# Designing an antibody Fv against KaiB

The target is the circadian clock protein KaiB from Pseudomonadota: MTLDDRLPDLVDLRLYVTGATPASARAVVNARRFCETHLSGRYRLEVLDIGEHVEQATADQIVAAPTLVRLAPLPLRRFIGDLSDDERLRRSLDPLHGLHAAGAHE

Starting Fv, with heavy chain (HC) and light chain (LC) each numbered sequentially: VH: EVQLVQSGAEVKKPGASVKVSCKASGYTFNPYGIHWVRQAPGQGLEWIGGIYDSYGKTIYRRKFQGRVTMTADTSTSTVYMELSSLRSEDTAVYYCARWYRISLAYWGQGTLVTVSS VL: DVQVTQSPSSLSASVGDRVTITCRSSQSNKIFPGINPLSWYLHKPGKAPQLLIYESKKRASGVPDRFSGSGSGTDFTLTISSLQPEDFATYYCMQVDDAVLTFGQGTKVEIK

Modelled complex:
């Protein structure tokens, strides 16, 4: 297996941004902070700027605002915006979050 | 190295139940991300369902709803799939697999379940 | 409900041939930008399925570069540039729709 497979309980995240905007910069900072605060040692975060090199076939998937997507584990989850609300991010993206809110969600 | 090791082959009569185990190693175990897929003789791969959060929430393909239960035992790093009210068409090799990198990247060796009268 | 259809259902080929298998889904996944959650698997009798391609185009670790994936939206292709003896197998695509996994019906690649 590769080195990536050594990470326990991996939460696989991808942040999509379109261009070098203040919102994109805030989203990158906020996503990294979220990951290090709540997912330290168990995440992978890839940042992609898709606005400058998007082929026509992928253009249908461009969003106007930064989008953080959880790719693993399933289900697929996403959070749109500059990612400033840490608790909303946790509810949406951390598969372990419900330990303190048992019974509030599925 | 990530490994999924399944329990051995089973022979069952129609109407019975079968419980297949899938023991994970090579990573810090949690129940979510384990899925079950089967292949009946002469047929393709068919997804049955999976475990979706740390509380053991499951989602099953509609045709199996009501007949399948997937559970986990974190103390033994093991996931189970139980299929009830067995029919001859449930004869298949059953695989567990782990979701990683937007795919089923790691697979167990398979468990043959034969349902015959 | 996403439906996934592979073509052809089977084919006969010789070692060295270029083989192309297609996978069509009934819905484009436009929910997630830049993501095509379609993967390709090789399956031989008596063995576990093996991941070949993920995200429509990315080769899994250890997969030879003769395997390539392409496509987006609803139409995807697996290509084997020069078929080897170990490549005679059944190939499956699989798509994810949020939380539900759907396999194509399979394409059996047989020796001519």
């Amino acid at each position: 297996m590769t080195l990536d497979d050594r990470l326990p309980d991996l939460v696989d995240l991808r942040l999509y941004v379109t261009g070098a905007t203040p919102a994109s910069a805030r989203a990158v900072v906020n996503a990294r902070r979220f990951c290090e605060t709540h997912l330290s040692g168990r995440y992978r975060l890839e940042v992609l700027d898709i606005g400058e090199h998007v082929e026509q076939a992928t253009a249908d998937q461009i969003v106007a605002a930064p989008t953080l997507v959880r790719l693993a584990p399933l289900p697929l989850r996403r959070f749109i915006g500059d990612l400033s609300d840490d608790e909303r991010l946790r509810r949406s993206l951390d598969p372990l979050h419900g330990l303190h809110a048992a019974g509030a969600h599925e | 190295e990530v490994q999924l090791v399944q329990s051995g082959a089973e022979v069952k009569k129609p109407g019975a139940s079968v419980k297949v185990s899938c023991k994970a190693s090579g990573y810090t175990f949690n129940p979510y991300g384990i899925h079950w897929v089967r292949q009946a003789p002469g047929q393709g791969l068919e997804w049955i369902g999976g475990i979706y959060d740390s509380y053991g929430k499951t989602i099953y393909r509609r045709k199996f709803q009501g007949r399948v239960t997937m559970t986990a035992d974190t103390s033994t790093s093991t996931v189970y799939m139980e299929l009830s009210s067995l029919r001859s068409e449930d004869t298949a090799v059953y695989y567990c697999a782990r979701w990683y990198r937007i795919s089923l990247a790691y697979w167990g060796q398979g468990t043959l379940v034969t349902v015959s009268s | 409900d996403v439906q996934v259809t592979q073509s052809p259902s089977s084919l006969s080929a010789s070692v060295g041939d270029r083989v192309t298998i297609t996978c069509r889904s009934s819905q484009s996944n436009k929910i997630f930008p830049g993501i095509n959650p379609l993967s390709w698997y090789l399956h031989k009798p008596g063995k576990a399925p093996q991941l070949l391609i993920y995200e429509s185009k990315k080769r899994a670790s250890g997969v030879p570069d003769r395997f390539s994936g392409s496509g987006s939206g609803t139409d995807f292709t697996l290509t084997i540039s020069s078929l080897q003896p170990e490549d005679f197998a059944t190939y499956y695509c699989m798509q994810v729709d949020d939380a539900v996994l759907t396999f194509g019906q399979g394409t059996k690649v047989e020796i001519k």

Every structure and outcome here comes from prediction rather than measurement.

## HC CDR3 and LC CDR1

Problem: In CDR3, HC Y100 hydrogen-bonds to the backbone of target D4 and rests against target D5 and L10. What follows from changing Y to L at position 100?

Solution: The design outperforms the start in silico and becomes the current lead. Leucine loses the hydrogen bond and only grazes target L10, so the contacts do not explain the gain.

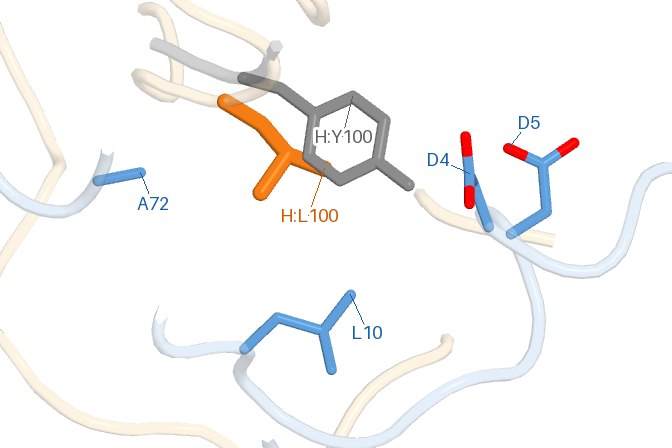
HC Y to L at position 100, with the old side chain gray, the new one orange, and target D4, D5 and L10 blue. These views use one predicted model apiece and draw its polar contacts as dashes; the text follows the consensus of the predictions, so the two can differ.

Problem: LC G34, in CDR1, brushes target Y16 and Q61. How does G to F at position 34 fare?

Solution: It is predicted to bind more tightly, and the change is kept. Phenylalanine lies against target Y16, I50, V54, A57 and I62, probably covering a hydrophobic patch that glycine leaves exposed.

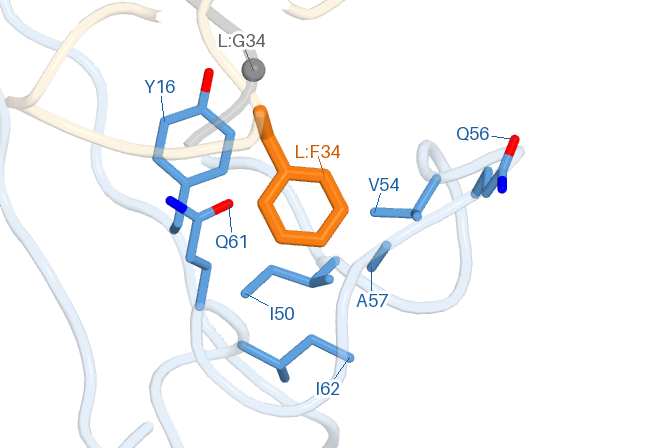
LC G to F at position 34, with target Y16, I50, V54 and I62.

## The HC CDR1 loop and other CDR1 and CDR2 sites

Problem: HC P31, in CDR1, has no steady contact with KaiB. What does P to S at position 31 do?

Solution: Predicted binding is about the same, so the current lead stays. The pose shifts and serine skims target D9 and L10, while nearby gains and losses appear to cancel.

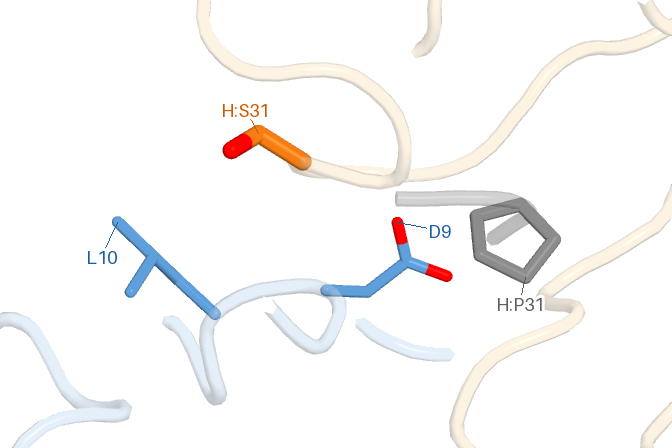
HC P to S at position 31, overlaid near target D9 and L10.

Problem: LC S61, in CDR2, lightly touches target T2. What about S to G at position 61?

Solution: This design underperforms the current lead in silico. Glycine grazes target M1, while LC F34 loses target I62 and LC P37 loses target L76. Added backbone flexibility may be responsible, though the local contacts explain little.

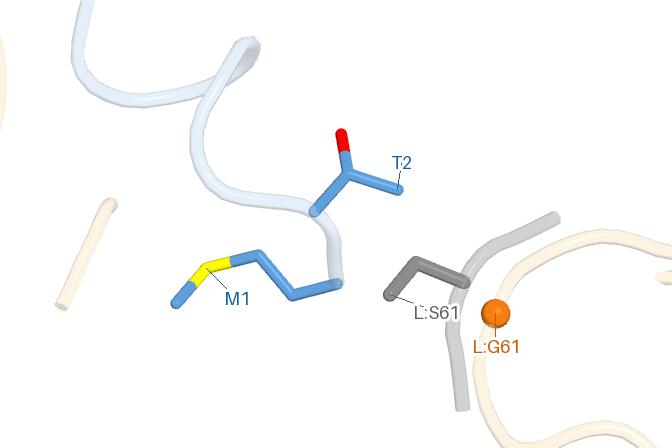
LC S to G at position 61, with target M1 and T2.

Problem: HC Y32, in CDR1, leans on target P73 and P95. How does Y to L at position 32 compare?

Solution: It roughly matches the current lead in silico and is not kept. Leucine only brushes target D9 and P73, and HC S54 loses target P95 and L96. Gains elsewhere may compensate, including a hydrogen bond from HC R98 to the backbone of target L7.

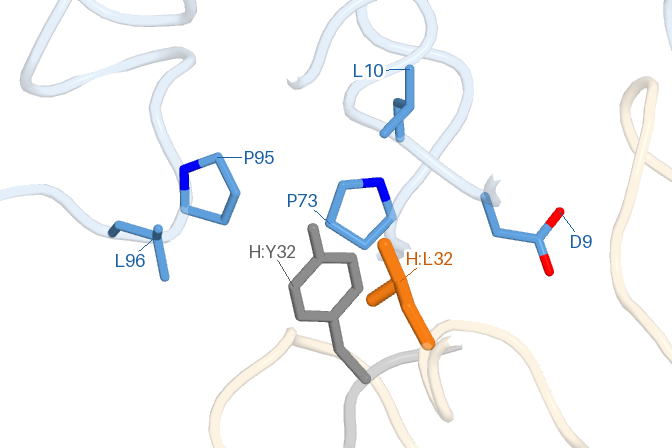
HC Y to L at position 32, with target D9, P73 and P95.

Problem: HC Y52, in CDR2, sits against target L74 and P75. What happens with Y to W at position 52?

Solution: The design is predicted to bind far more weakly and cannot be placed reliably on KaiB. The larger ring may not fit against this target loop.

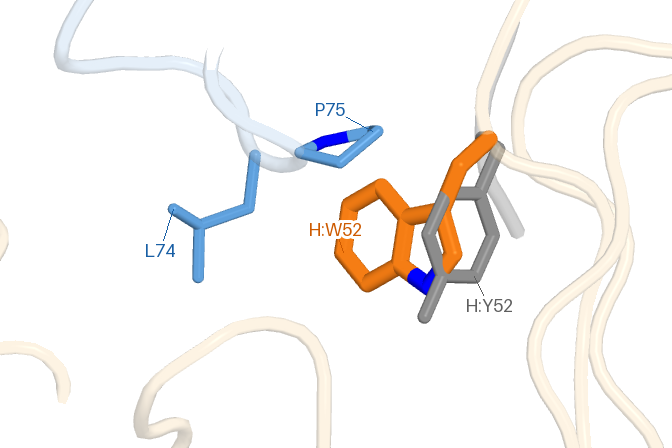
HC Y to W at position 52, with target L74 and P75.

Problem: HC Y32 still contacts target P73 and P95. What does Y to K at position 32 bring?

Solution: It underperforms in silico. Lysine lies against target D9 without a salt bridge, while HC Y52 loses target P75 and HC S54 loses target P95 and L96. Since leucine is tolerated here, the cost may come from an unpaired charge.

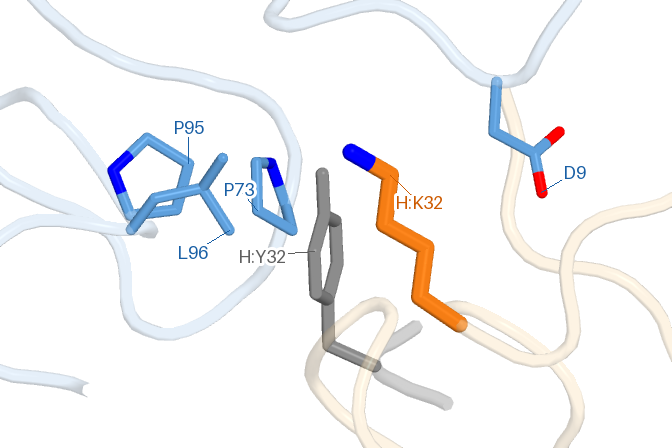
HC Y to K at position 32, with target D9, P73 and P95.

Problem: In the CDR1 loops, HC N30 touches target D9, and LC I35 touches target Y16 and V69. What comes of pairing HC N to T at position 30 with LC I to L at position 35?

Solution: The pair is predicted to bind more tightly and is carried forward. Threonine hydrogen-bonds to target D9, leucine meets target L71, and HC T28 gains a backbone hydrogen bond with target R6. Better polar pairing may help, but neither change can be credited alone.

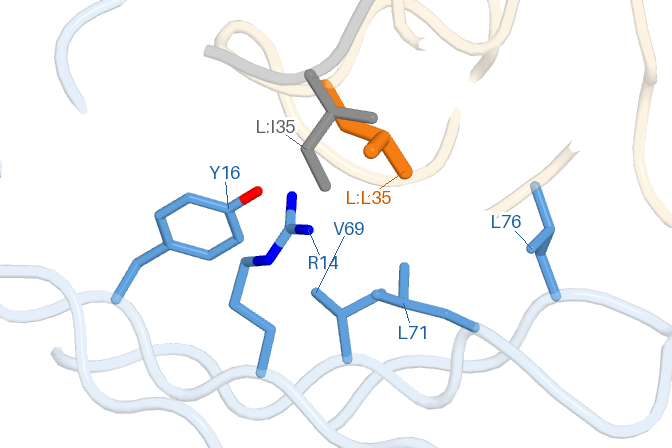
LC I to L at position 35, with target Y16, V69 and L71.

Problem: HC Y32 now hydrogen-bonds to the backbone of target D9 and touches target P73, while HC G33 makes no lasting contact. How do Y to N at position 32 and G to M at position 33 fare together?

Solution: They outperform the current lead in silico, and both are kept. Asparagine barely reaches KaiB, but methionine settles against target D9, A72 and P73. It plausibly fills empty space, although its effect is not isolated.

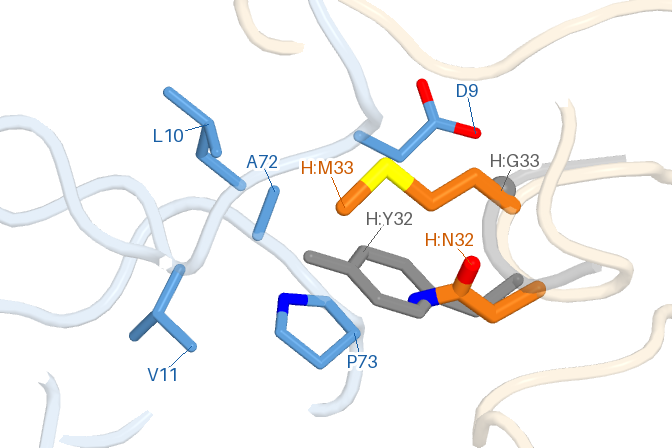
HC Y to N at position 32 and G to M at position 33, with target D9, A72 and P73.

## The hydrophobic face around target L71 and its margins

Problem: HC I102, in CDR3, rests on target L71, a strand residue. What is the effect of I to F at position 102?

Solution: The design underperforms badly in silico, and no dependable pose emerges. A rigid aromatic ring may be too bulky for this site.

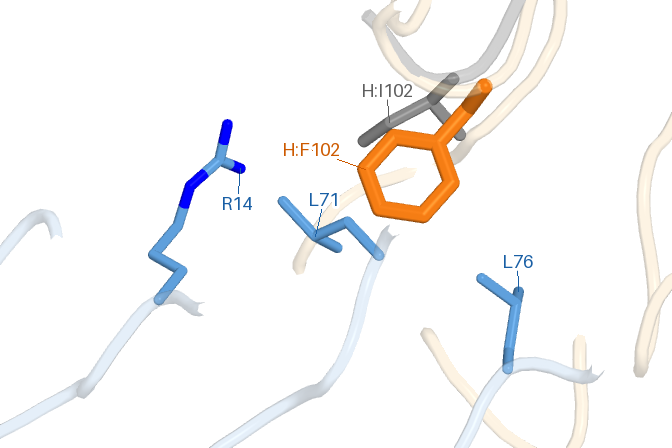
HC I to F at position 102, overlaid near target R14, L71 and L76.

Problem: HC N32 grazes target D9 and P73. LC I31, in CDR1, contacts target V69, L76 and R78, with its backbone hydrogen-bonded to that arginine. What about HC N to S at position 32 plus LC I to V at position 31?

Solution: This design is predicted to bind more weakly. Serine skims target P73, and valine keeps all of isoleucine's partners. The smaller side chains may fit less snugly, but the contacts show no clear cause.

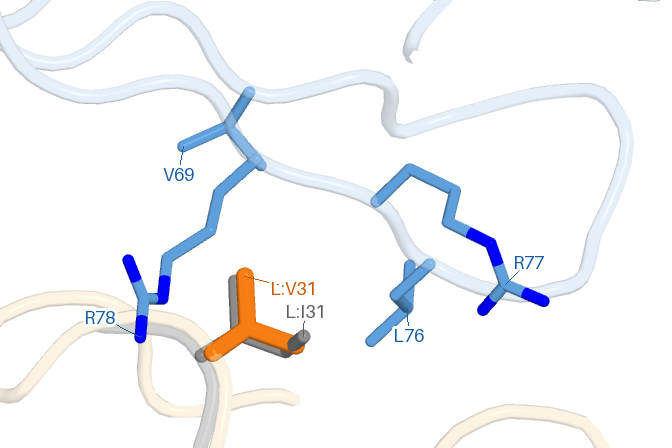
LC I to V at position 31, with target V69, L76 and R78.

Problem: HC R98, in CDR3, forms a salt bridge with target D9 and hydrogen-bonds to the backbone of target D5 and L7. LC L35 touches target L71. What follows from HC R to G at position 98 with LC L to N at position 35?

Solution: Predicted binding is far weaker. Neither new residue holds a contact, the pose shifts, and HC V2 and HC Y27 lose contacts with KaiB's N-terminal segment. Losing either the charge pair or the hydrophobic contact could be responsible.

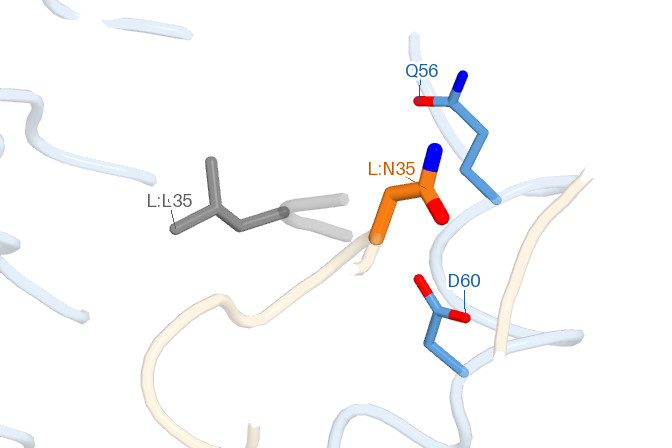
LC L to N at position 35, overlaid near target Q56 and D60.

Problem: HC W99, in CDR3, hydrogen-bonds to the backbone of target L71 and lies against target L74. How does W to Y at position 99 compare?

Solution: It outperforms in silico and becomes the current lead. Tyrosine preserves those interactions and adds target A72, suggesting that a smaller aromatic donor fits better here.

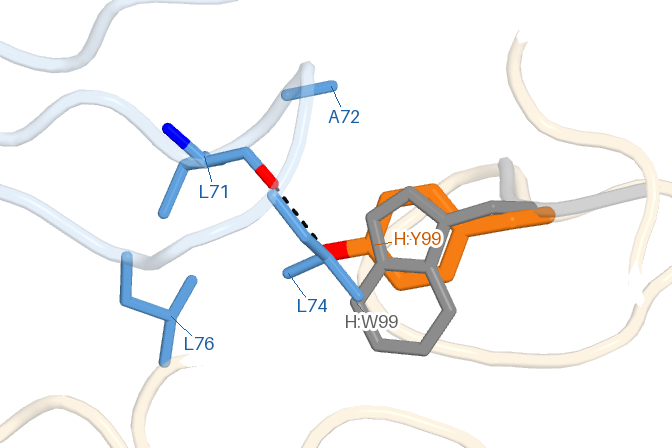
HC W to Y at position 99, with target L71, A72 and L74.

Problem: HC R98 still engages target D5, L7 and D9, while LC F34 now covers target I50, H53 and V63. What does HC R to G at position 98 do alongside LC F to I at position 34?

Solution: The design underperforms by a wide margin in silico. Isoleucine finds target Y16, I50 and A57, but glycine has no steady partner, and the shifted pose sheds contacts with target D5 and R6. Both designs lacking the arginine fare poorly, which implicates its loss without isolating it.

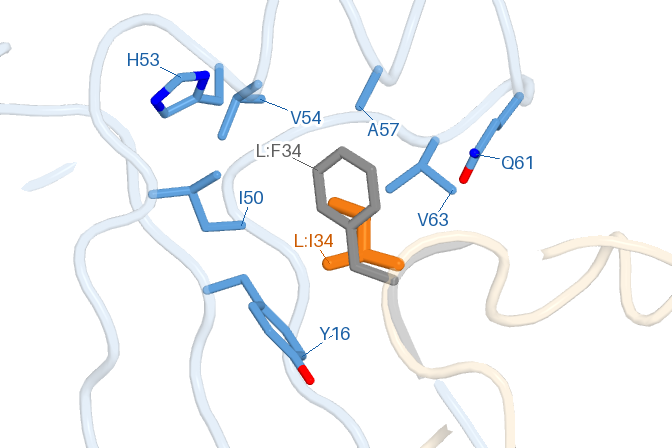
LC F to I at position 34, with target Y16, I50, H53 and V63.

## LC CDR3 at target L76 and R77

Problem: LC D98 pairs backbone to backbone with target L76 and forms a salt bridge with target R77. What happens with D to F at position 98?

Solution: The design is predicted to bind much more weakly, and its placement is uncertain. Phenylalanine cannot form the salt bridge, a likely reason.

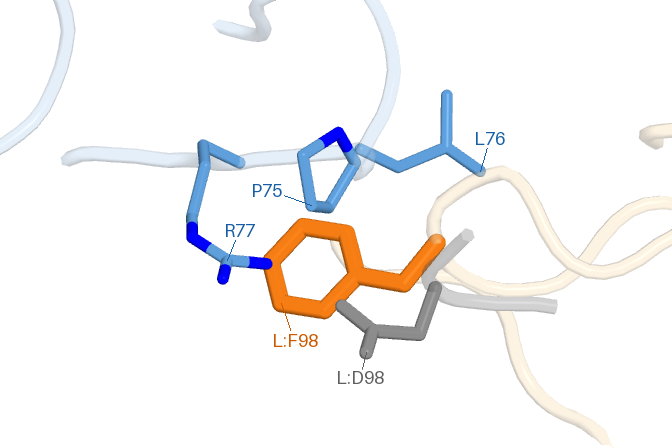
LC D to F at position 98, overlaid near target P75, L76 and R77.

Problem: LC I31 contacts target V69, L76, R77 and R78, and LC D98 still holds target L76 and R77. How do I to T at position 31 and D to Y at position 98 fare?

Solution: Together they greatly underperform in silico, with no trustworthy pose. Losing the negative charge may again be enough, though a smaller, polar residue at LC position 31 could contribute.

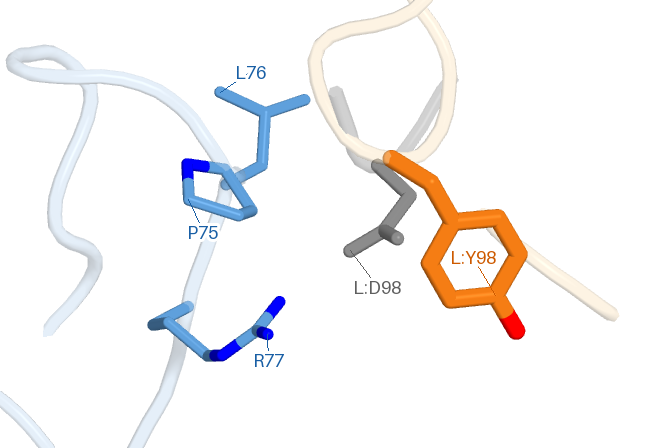
LC D to Y at position 98, overlaid near target P75, L76 and R77.

## The whole interface

The best design is the one that introduces HC W to Y at position 99. It also carries HC T30, N32, M33 and L100, along with LC F34 and L35, and is predicted to bind far more tightly than the start.

Its sequence: VH: EVQLVQSGAEVKKPGASVKVSCKASGYTFTPNMIHWVRQAPGQGLEWIGGIYDSYGKTIYRRKFQGRVTMTADTSTSTVYMELSSLRSEDTAVYYCARYLRISLAYWGQGTLVTVSS VL: DVQVTQSPSSLSASVGDRVTITCRSSQSNKIFPFLNPLSWYLHKPGKAPQLLIYESKKRASGVPDRFSGSGSGTDFTLTISSLQPEDFATYYCMQVDDAVLTFGQGTKVEIK

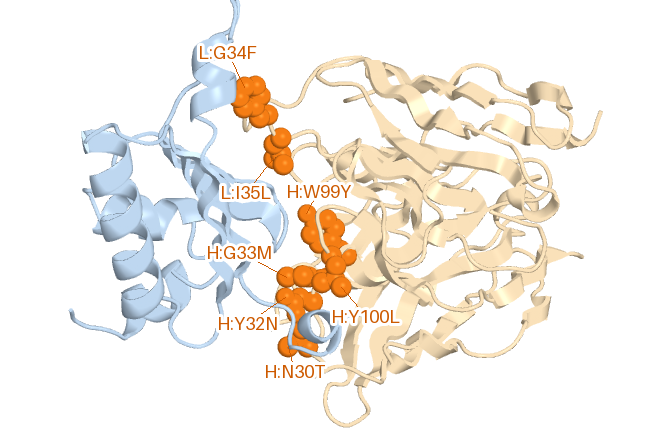
The final complex, with KaiB pale blue, the binder pale orange and side chains that differ from the start as orange spheres.

The predictions favor nonpolar cover for KaiB's hydrophobic face: aromatic LC F32 and F34 around target I50 and V63, aliphatic LC I31 on target V69 and L76, and LC L35 and HC I102 on target L71. Along target residues 71 to 74, the favored design places flexible HC M33 and the aromatic hydrogen-bond donor HC Y99.

Around this face, they favor matched polar partners: positive HC R98 and hydroxyl-bearing HC T30 at target D9, HC R101 at target D5, and acidic LC E55 and D98 at target R14 and R77, respectively.

They disfavor extra bulk at HC positions 52 and 102, lysine at HC position 32, glycine at LC position 61, and designs that remove the charge at position 98 of either chain.